# Reading the interface between a minibinder and Cmr5

The surface this binder covers is a mostly helical patch on Cmr5, a type III-B CRISPR-associated protein from Bacillales. It mixes hydrophobic side chains with polar ones and a lysine. The binder is a 63-residue helical minibinder.

Target sequence: MRSIAHTYAIQALKSIQSVQAEEDENYSKDYGRLCLVFPSMVQVNGLQLTFAFLESKAAQDKHTGSRGISCYKRFIEDLCRTIEFPYQTIKDFPAEISECMNLTRKSISASVWFKRYAEAILKVEAINE

Starting binder sequence: QTMAYIMIMSFINYYAKNGGDEETFEIAKMLTRQSRAKGNISKREFDELMKEAERVEAIVLSQ

The two are predicted to dock like this:
């Protein structure tokens, strides 16, 4: 039986490794820099606002990589797959506060693994908080 | 300008360019209220964001 933390670590590693294998250096560094700041963005601003912002950045970003999506959108997809959140748009966030808090807890827990692997594998520098 | 202000304004601007519905703009206003309640935006920033969300909503929904 695997713990939830172990499952998140495996899925985050797979996501980071696929970015490294599939994408050019600029895309990989942008994805990695997003991984570094994402946990703190959620802590300060909440999960839904953070997603809203990343979606707006994705719409402006012309660098769509090998999968035809920006690094912002790819990270949202990878994180949502990891925590099993069936996200399509900002409207999919749960209305009930307790469900939203639980989703936020999962997102932070999983995103810490993305951050660790971005530092180790994508060779991005930690940014001052 | 605070980071929360920038994030909400980016969300509003996205739907100004790409279209949205009533629920989209209610989410923008909800996020603005939540950010004010947390102390992440000033009263002035709150008023600006609410005004911009209403302005963009009126334009987008009239089309």
């Amino acid at each position: 039986m695997r713990s939830i933390a172990h499952t998140y670590a495996i899925q985050a590693l797979k996501s980071i490794q696929s970015v490294q294998a599939e994408e050019d250096e600029n895309y990989s560094k942008d994805y990695g820099r997003l991984c570094l700041v994402f946990p703190s963005m959620v802590q300060v601003n909440g999960l839904q606002l953070t997603f809203a912002f990343l979606e707006s950045k994705a719409a402006q970003d012309k660098h769509t990589g090998s999968r035809g999506i920006s690094c912002y959108k790819r990270f949202i997809e990878d994180l949502c797959r990891t925590i099993e959140f069936p996200y399509q748009t900002i409207k999919d966030f749960p209305a009930e506060i307790s469900e939203c808090m639980n989703l936020t807890r999962k997102s932070i827990s999983a995103s810490v693994w993305f951050k660790r692997y971005a530092e180790a594998i994508l060779k991005v520098e930690a940014i001052n908080e | 300008q605070t980071m929360a202000y920038i994030m909400i304004m980016s969300f509003i601007n996205y739907y100004a360019k790409n279209g949205g519905d009533e629920e989209t703009f209610e989410i923008a206003k909800m996020l603005t209220r939540q950010s004010r309640a947390k102390g992440n935006i000033s009263k002035r920033e709150f008023d600006e964001l609410m005004k911009e969300a209403e302005r963009v909503e009126a334009i987008v929904l009239s089309q």

At the outset, the binder's first helix lies across target residues N45, L49, A52 and F53 and extends to S56 and A59. Its second helix meets target Q48, L49, I90 and K91, while its loops reach target K91 and V44.

All structures and outcomes here come from computation, and none has been measured experimentally. Each candidate is built from the best design so far, the incumbent, and compared with it.

## M3Q, I6H and S10A

Do M3Q, I6H and S10A impair binding to the target?

Result: No, they improve predicted binding, and this candidate becomes the incumbent. All three lie in helix 1. Binder position 3 trades a contact with target F53 for a hydrogen bond to target N45. A10 rests against F53 as the serine did, and position 6 has no lasting contact either way. An amide partner for asparagine and a less polar neighbour for phenylalanine both make sense, but their contributions cannot be separated.

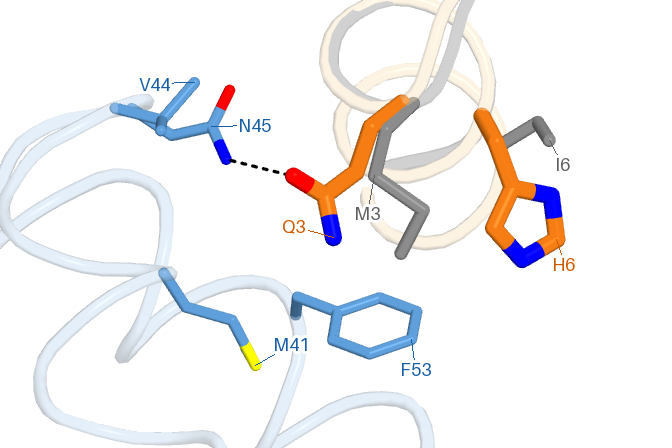
M3Q and I6H near target M41, V44, N45 and F53, with old side chains gray, new ones orange and target residues blue. Throughout, dashed lines are the polar contacts of just the one model drawn; the text counts only contacts that most of the models share.

## M7I

Does M7I improve binding to the target?

Result: No, it makes predicted binding far worse, so M7 stays. From helix 1, this methionine nestles among target N45, L49, T50 and F53. With isoleucine, no reliable bound arrangement emerges. A shorter side chain that branches beside the backbone probably cannot follow the path of the flexible methionine.

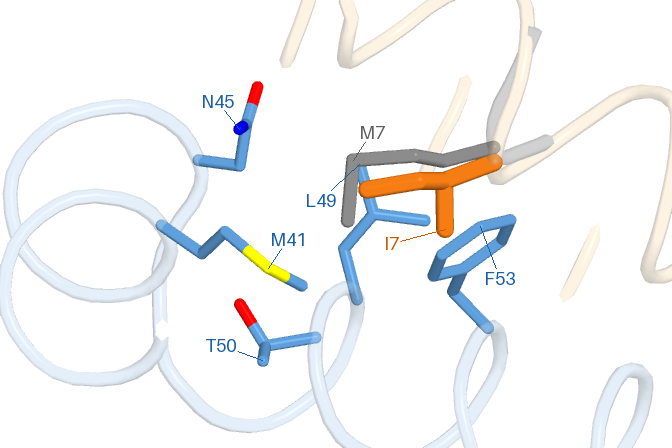
M7I, overlaid on the incumbent's pose, with target M41, N45, L49, T50 and F53.

## H6E

What's the likely effect of H6E?

Result: Likely no real change in predicted binding, and the incumbent keeps H6. Neither histidine nor glutamate at this helix 1 position stays in touch with the target, which may be why the added negative charge is tolerated.

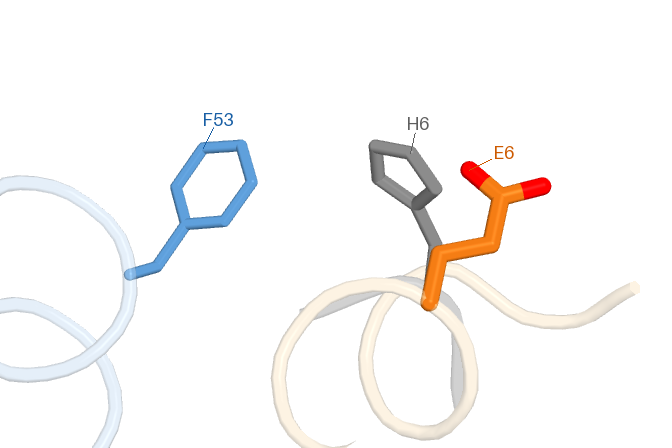
H6E shown with target F53.

## A10H and E23Q

Evaluate A10H with E23Q: better binder, worse binder, or equivalent?

Result: A worse binder, as modelled, and neither change is kept. Binder A10 touches only target F53, whereas histidine also meets target S56 and K57 and hydrogen-bonds to S56 and Q60. Binder M7 gains target M41, and position 23 in helix 2 still lies against target K91. The added contacts do not explain the decline. Partly burying a polar ring, or removing a negative charge beside the lysine, may outweigh them.

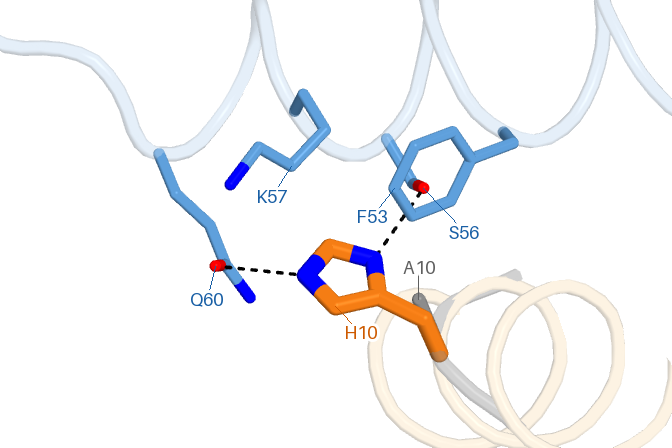
A10H shown with target F53, S56, K57 and Q60.

## F11I

Can you tell whether F11I damages the interface?

Result: It does not; predicted binding benefits greatly, and this candidate becomes the incumbent. In helix 1, phenylalanine touches target A52 and I90. Isoleucine keeps A52 and exchanges I90 for F53. As the only change, it accounts for the gain, perhaps because a compact hydrophobic group fits against the target helix better than a broad ring.

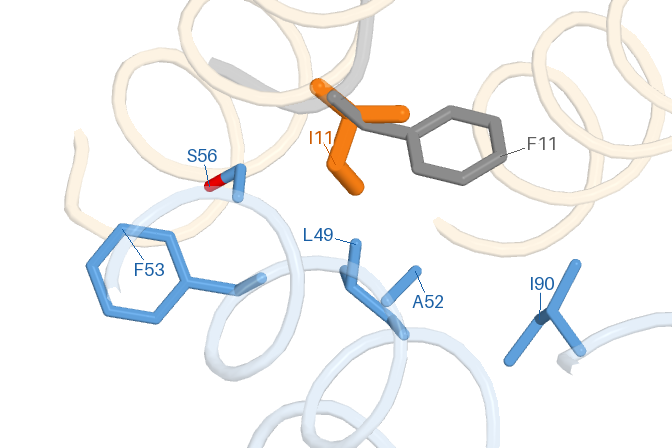
F11I shown with target L49, A52, F53, S56 and I90.

## A28L and M30R

Do A28L and M30R make this binder stickier to the target?

Result: Yes, it is predicted to be stickier, and both helix 2 changes join the incumbent. Binder M30 only grazes target Q48, while arginine, with its long reach and polar tip, hydrogen-bonds to it. Position 28 has no persistent target contact before or after. The new bond is a plausible cause, though leucine could also help through the binder's own fold.

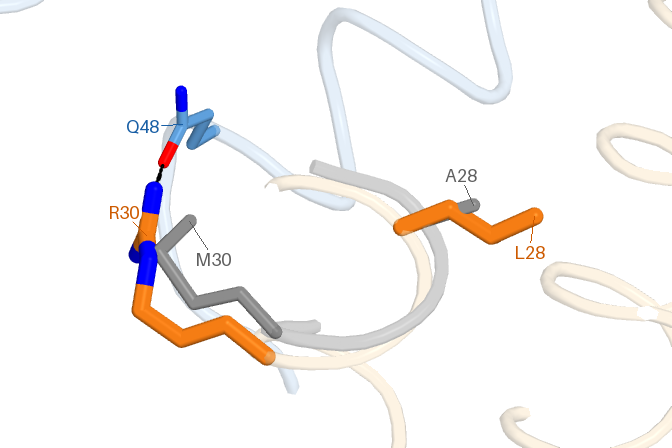
M30R and A28L shown with target Q48.

## A4S and L31Y

Do A4S and L31Y impair binding to the target?

Result: Yes, predicted binding is severely impaired, and the incumbent stands. In helix 1, serine turns a faint contact with target N45 into a hydrogen bond. In helix 2, L31 lies against target Q48 and L49; tyrosine touches and hydrogen-bonds to Q48 but leaves L49. Binder R30 also loses its bond to Q48. The new polar contacts seem a poor exchange for those given up.

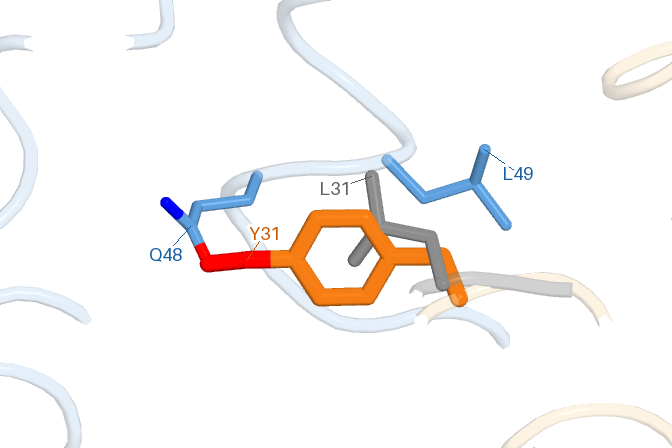
L31Y shown with target Q48 and L49.

## M7L and I8N

Do M7L and I8N improve binding to the target?

Result: No, computed binding is worse, and both are dropped. The incumbent's M7 reaches target M41, N45, L49 and F53, and leucine keeps all but M41. Next door in helix 1, asparagine still touches target L49, but sets a polar amide against a hydrophobic side chain. Either change could be costly, even though binder Y15 picks up target I90.

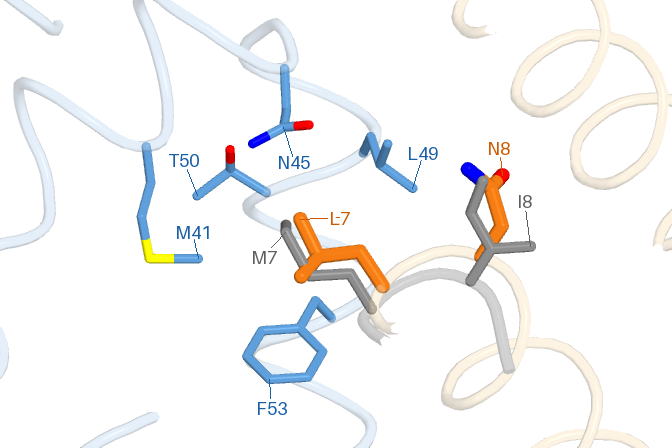
M7L and I8N shown with target M41, N45, L49, T50 and F53.

## A4L, R30V and K38M

What's the likely effect of A4L, R30V and K38M together?

Result: Likely a large loss in predicted binding, so none is kept. Where binder A4 just brushes target N45, leucine presses against N45 and L49. In helix 2, V30 gives up the hydrogen bond to target Q48, and M38 loses the lysine's light contacts with target V44, N45 and G46.

Binder I11 and D21 gain packing with target L49 and K91 respectively, but binder Q3 loses its bond to N45, and M7 loses target M41 and L49. The leucine may crowd its neighbours, although the helix 2 losses could matter as much.

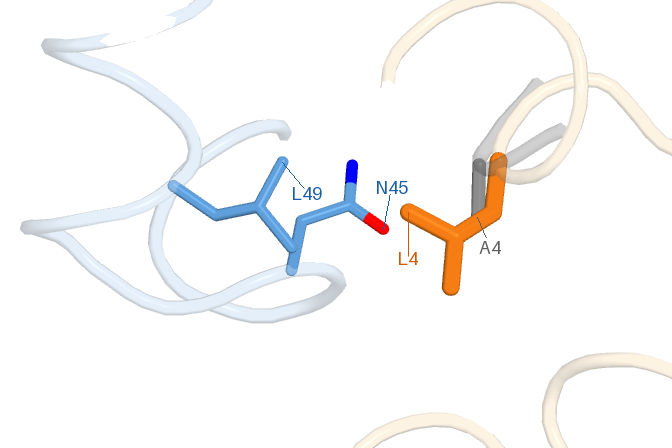
A4L shown with target N45 and L49.

## I11F and A37N

Evaluate I11F with A37N: better binder, worse binder, or equivalent?

Result: A worse binder by prediction, leaving the incumbent in place. Restoring phenylalanine keeps target A52 but swaps F53 for I90, while binder M7 exchanges target M41 for T50. Position 37 in helix 2 has no stable target contact in either form. Given the effect of F11I alone, its reversal is the likelier cause.

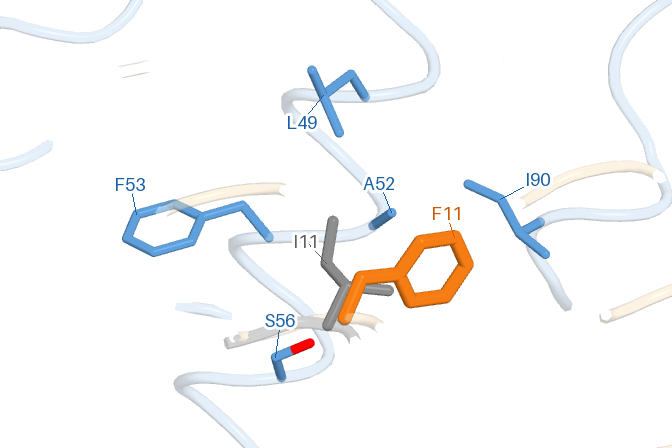
I11F shown with target L49, A52, F53, S56 and I90.

## I11K and E23W

Can you tell whether I11K and E23W damage the interface?

Result: Yes, binding is expected to suffer badly, and both are discarded. Binder I11 sits against target A52 and F53, and E23 against target K91. The candidate cannot be placed on the target with confidence, so its contacts are unknown. Lysine would bring a charge into a hydrophobic spot, and tryptophan would replace an acid near K91 with a bulky ring. Either might disrupt the fit.

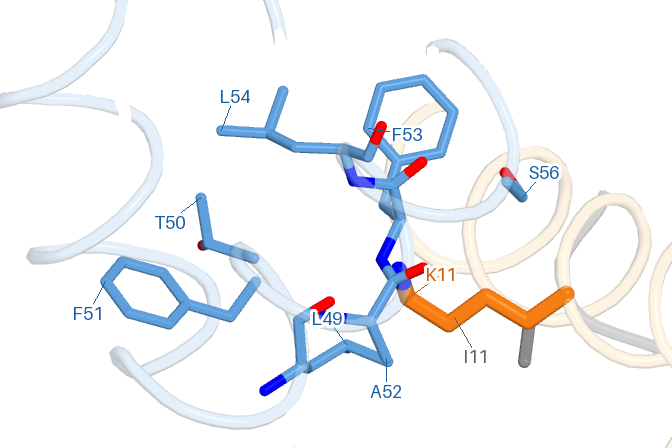
I11K, overlaid on the incumbent's pose, with target residues including L49, A52, F53 and S56.

## I11F, T32I and R44E

Do I11F, T32I and R44E make this binder stickier to the target?

Result: No, it is modelled as less sticky, and the incumbent stays. Phenylalanine again contacts target A52 and I90 in place of A52 and F53, and binder M7 adds target T50. Binder positions 32 in helix 2 and 44 in helix 3 make no sustained target contact before or after. A second decline with different accompanying changes again points to position 11.

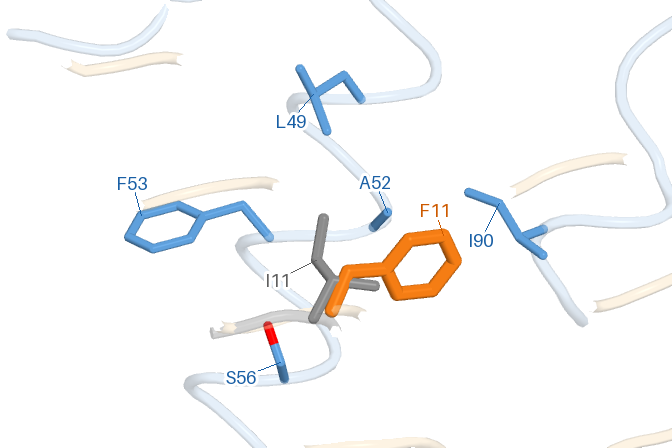
I11F alongside target L49, A52, F53, S56 and I90.

## A4E and L31R

Do A4E and L31R impair binding to the target?

Result: Yes, predicted binding falls sharply, and neither is adopted. In the incumbent, A4 skims target N45 and L31 rests on target Q48 and L49. The candidate yields no trustworthy complex to inspect. Long, charged side chains may be hard to accommodate where small or hydrophobic ones sit, but the cost cannot be assigned to just one.

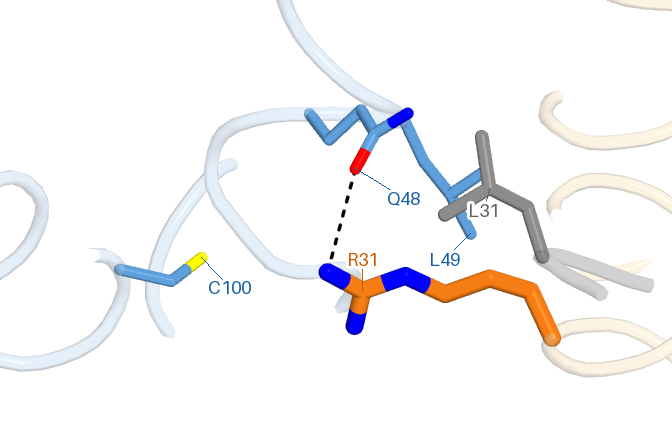
L31R shown with target Q48, L49 and C100.

## T24S, I27Y and R30T

Do T24S, I27Y and R30T improve binding to the target?

Result: No, computed binding is far worse, so helix 2 stays as it is. Binder I27 touches target I90 and K91; tyrosine keeps I90, leaves K91 and hydrogen-bonds to target Q48. T30 loses arginine's bond to Q48, and S24 loses a glancing contact with K91.

The salt bridge to K91 passes from binder D21 to E23, while binder M7 gains target T50 and Y14 gains target Q60. The rearrangement around Q48 and K91 may be responsible, though no single change is isolated.

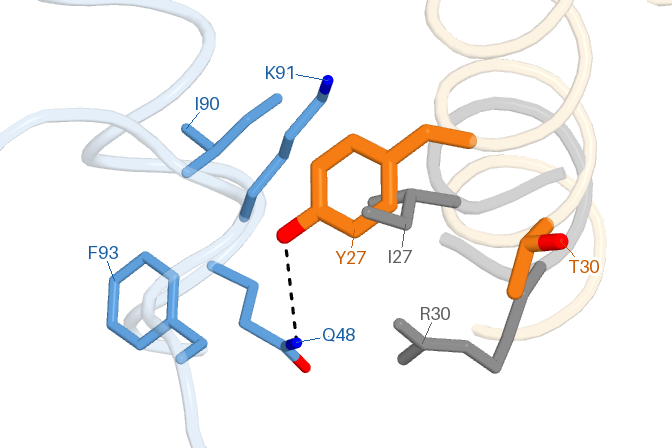
I27Y and R30T shown with target Q48, I90, K91 and F93.

## I27F

What's the likely effect of I27F?

Result: Likely a loss in predicted binding, so I27 remains. Phenylalanine retains target I90 and adds Q48 and A52, but lets go of K91. Tyrosine also loses that contact, which suggests that an aromatic ring here fits the target's I90 and K91 pair less well than isoleucine.

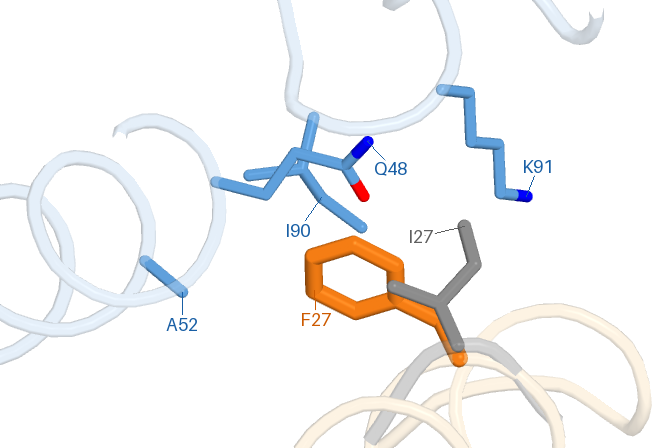
I27F shown with target Q48, A52, I90 and K91.

## D21G and L31Y

Evaluate D21G with L31Y: better binder, worse binder, or equivalent?

Result: A far worse binder, as predicted, and the incumbent is retained. Glycine removes the binder loop's salt bridge to target K91, and the binder shifts on the target. Y31 keeps target L49 but leaves Q48 to touch and hydrogen-bond to N45.

Binder I11, Y14 and Y15 gain target L49, E55 and A52 respectively, while Q3 loses its bond to target N45, M7 loses M41 and I8 loses L49. Both the missing charge and the larger ring could contribute to the displacement.

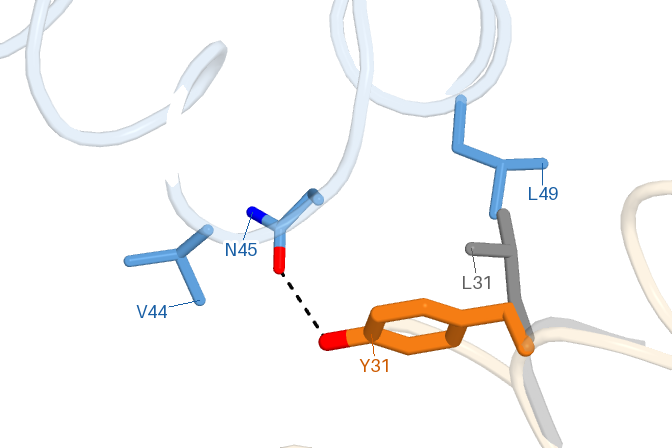
L31Y with target V44, N45 and L49, the earlier binder overlaid on the new pose.

## The resulting design

The best design overall carries M3Q, I6H, S10A, F11I, A28L and M30R. Its interface is confidently modelled, and its predicted binding is far better than that of the start.

Final sequence: QTQAYHMIMAIINYYAKNGGDEETFEILKRLTRQSRAKGNISKREFDELMKEAERVEAIVLSQ

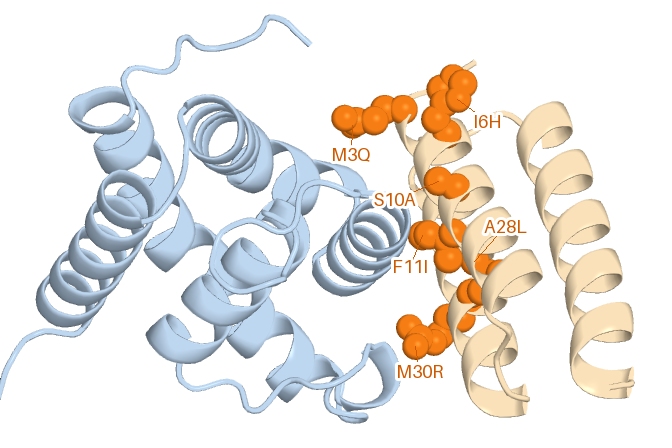
The whole final complex, with the target pale blue, the binder pale orange and side chains that differ from the start as orange spheres.

## What this target wants from a binder

The predictions favor a hydrophobic centre over target L49, A52 and F53. The clearest preferences, each tested by a single change, are flexible methionine over isoleucine at binder position 7, and isoleucine over phenylalanine at 11 and at 27, which covers target I90 and K91. Binder I8, a small A10 and L31 complete this packing, though they change only alongside other positions. Binder Y14 covers target S56 and A59 but is never varied.

Around that centre, the favored design supplies polar partners: an amide at binder position 3 for target N45, arginine at 30 for target Q48, and acids at 21 and 23 near target K91. Binder N40, also never varied, hydrogen-bonds to the backbone of target V44.

The predictions argue against aromatic rings at binder positions 11 and 27. Less certainly, because the changes come in groups, they disfavor lysine at 11, tyrosine or arginine at 31, enlarging A4, and removing D21 or R30. Extra contacts or hydrogen bonds alone are a poor guide, since several candidates gain them and still lose predicted binding.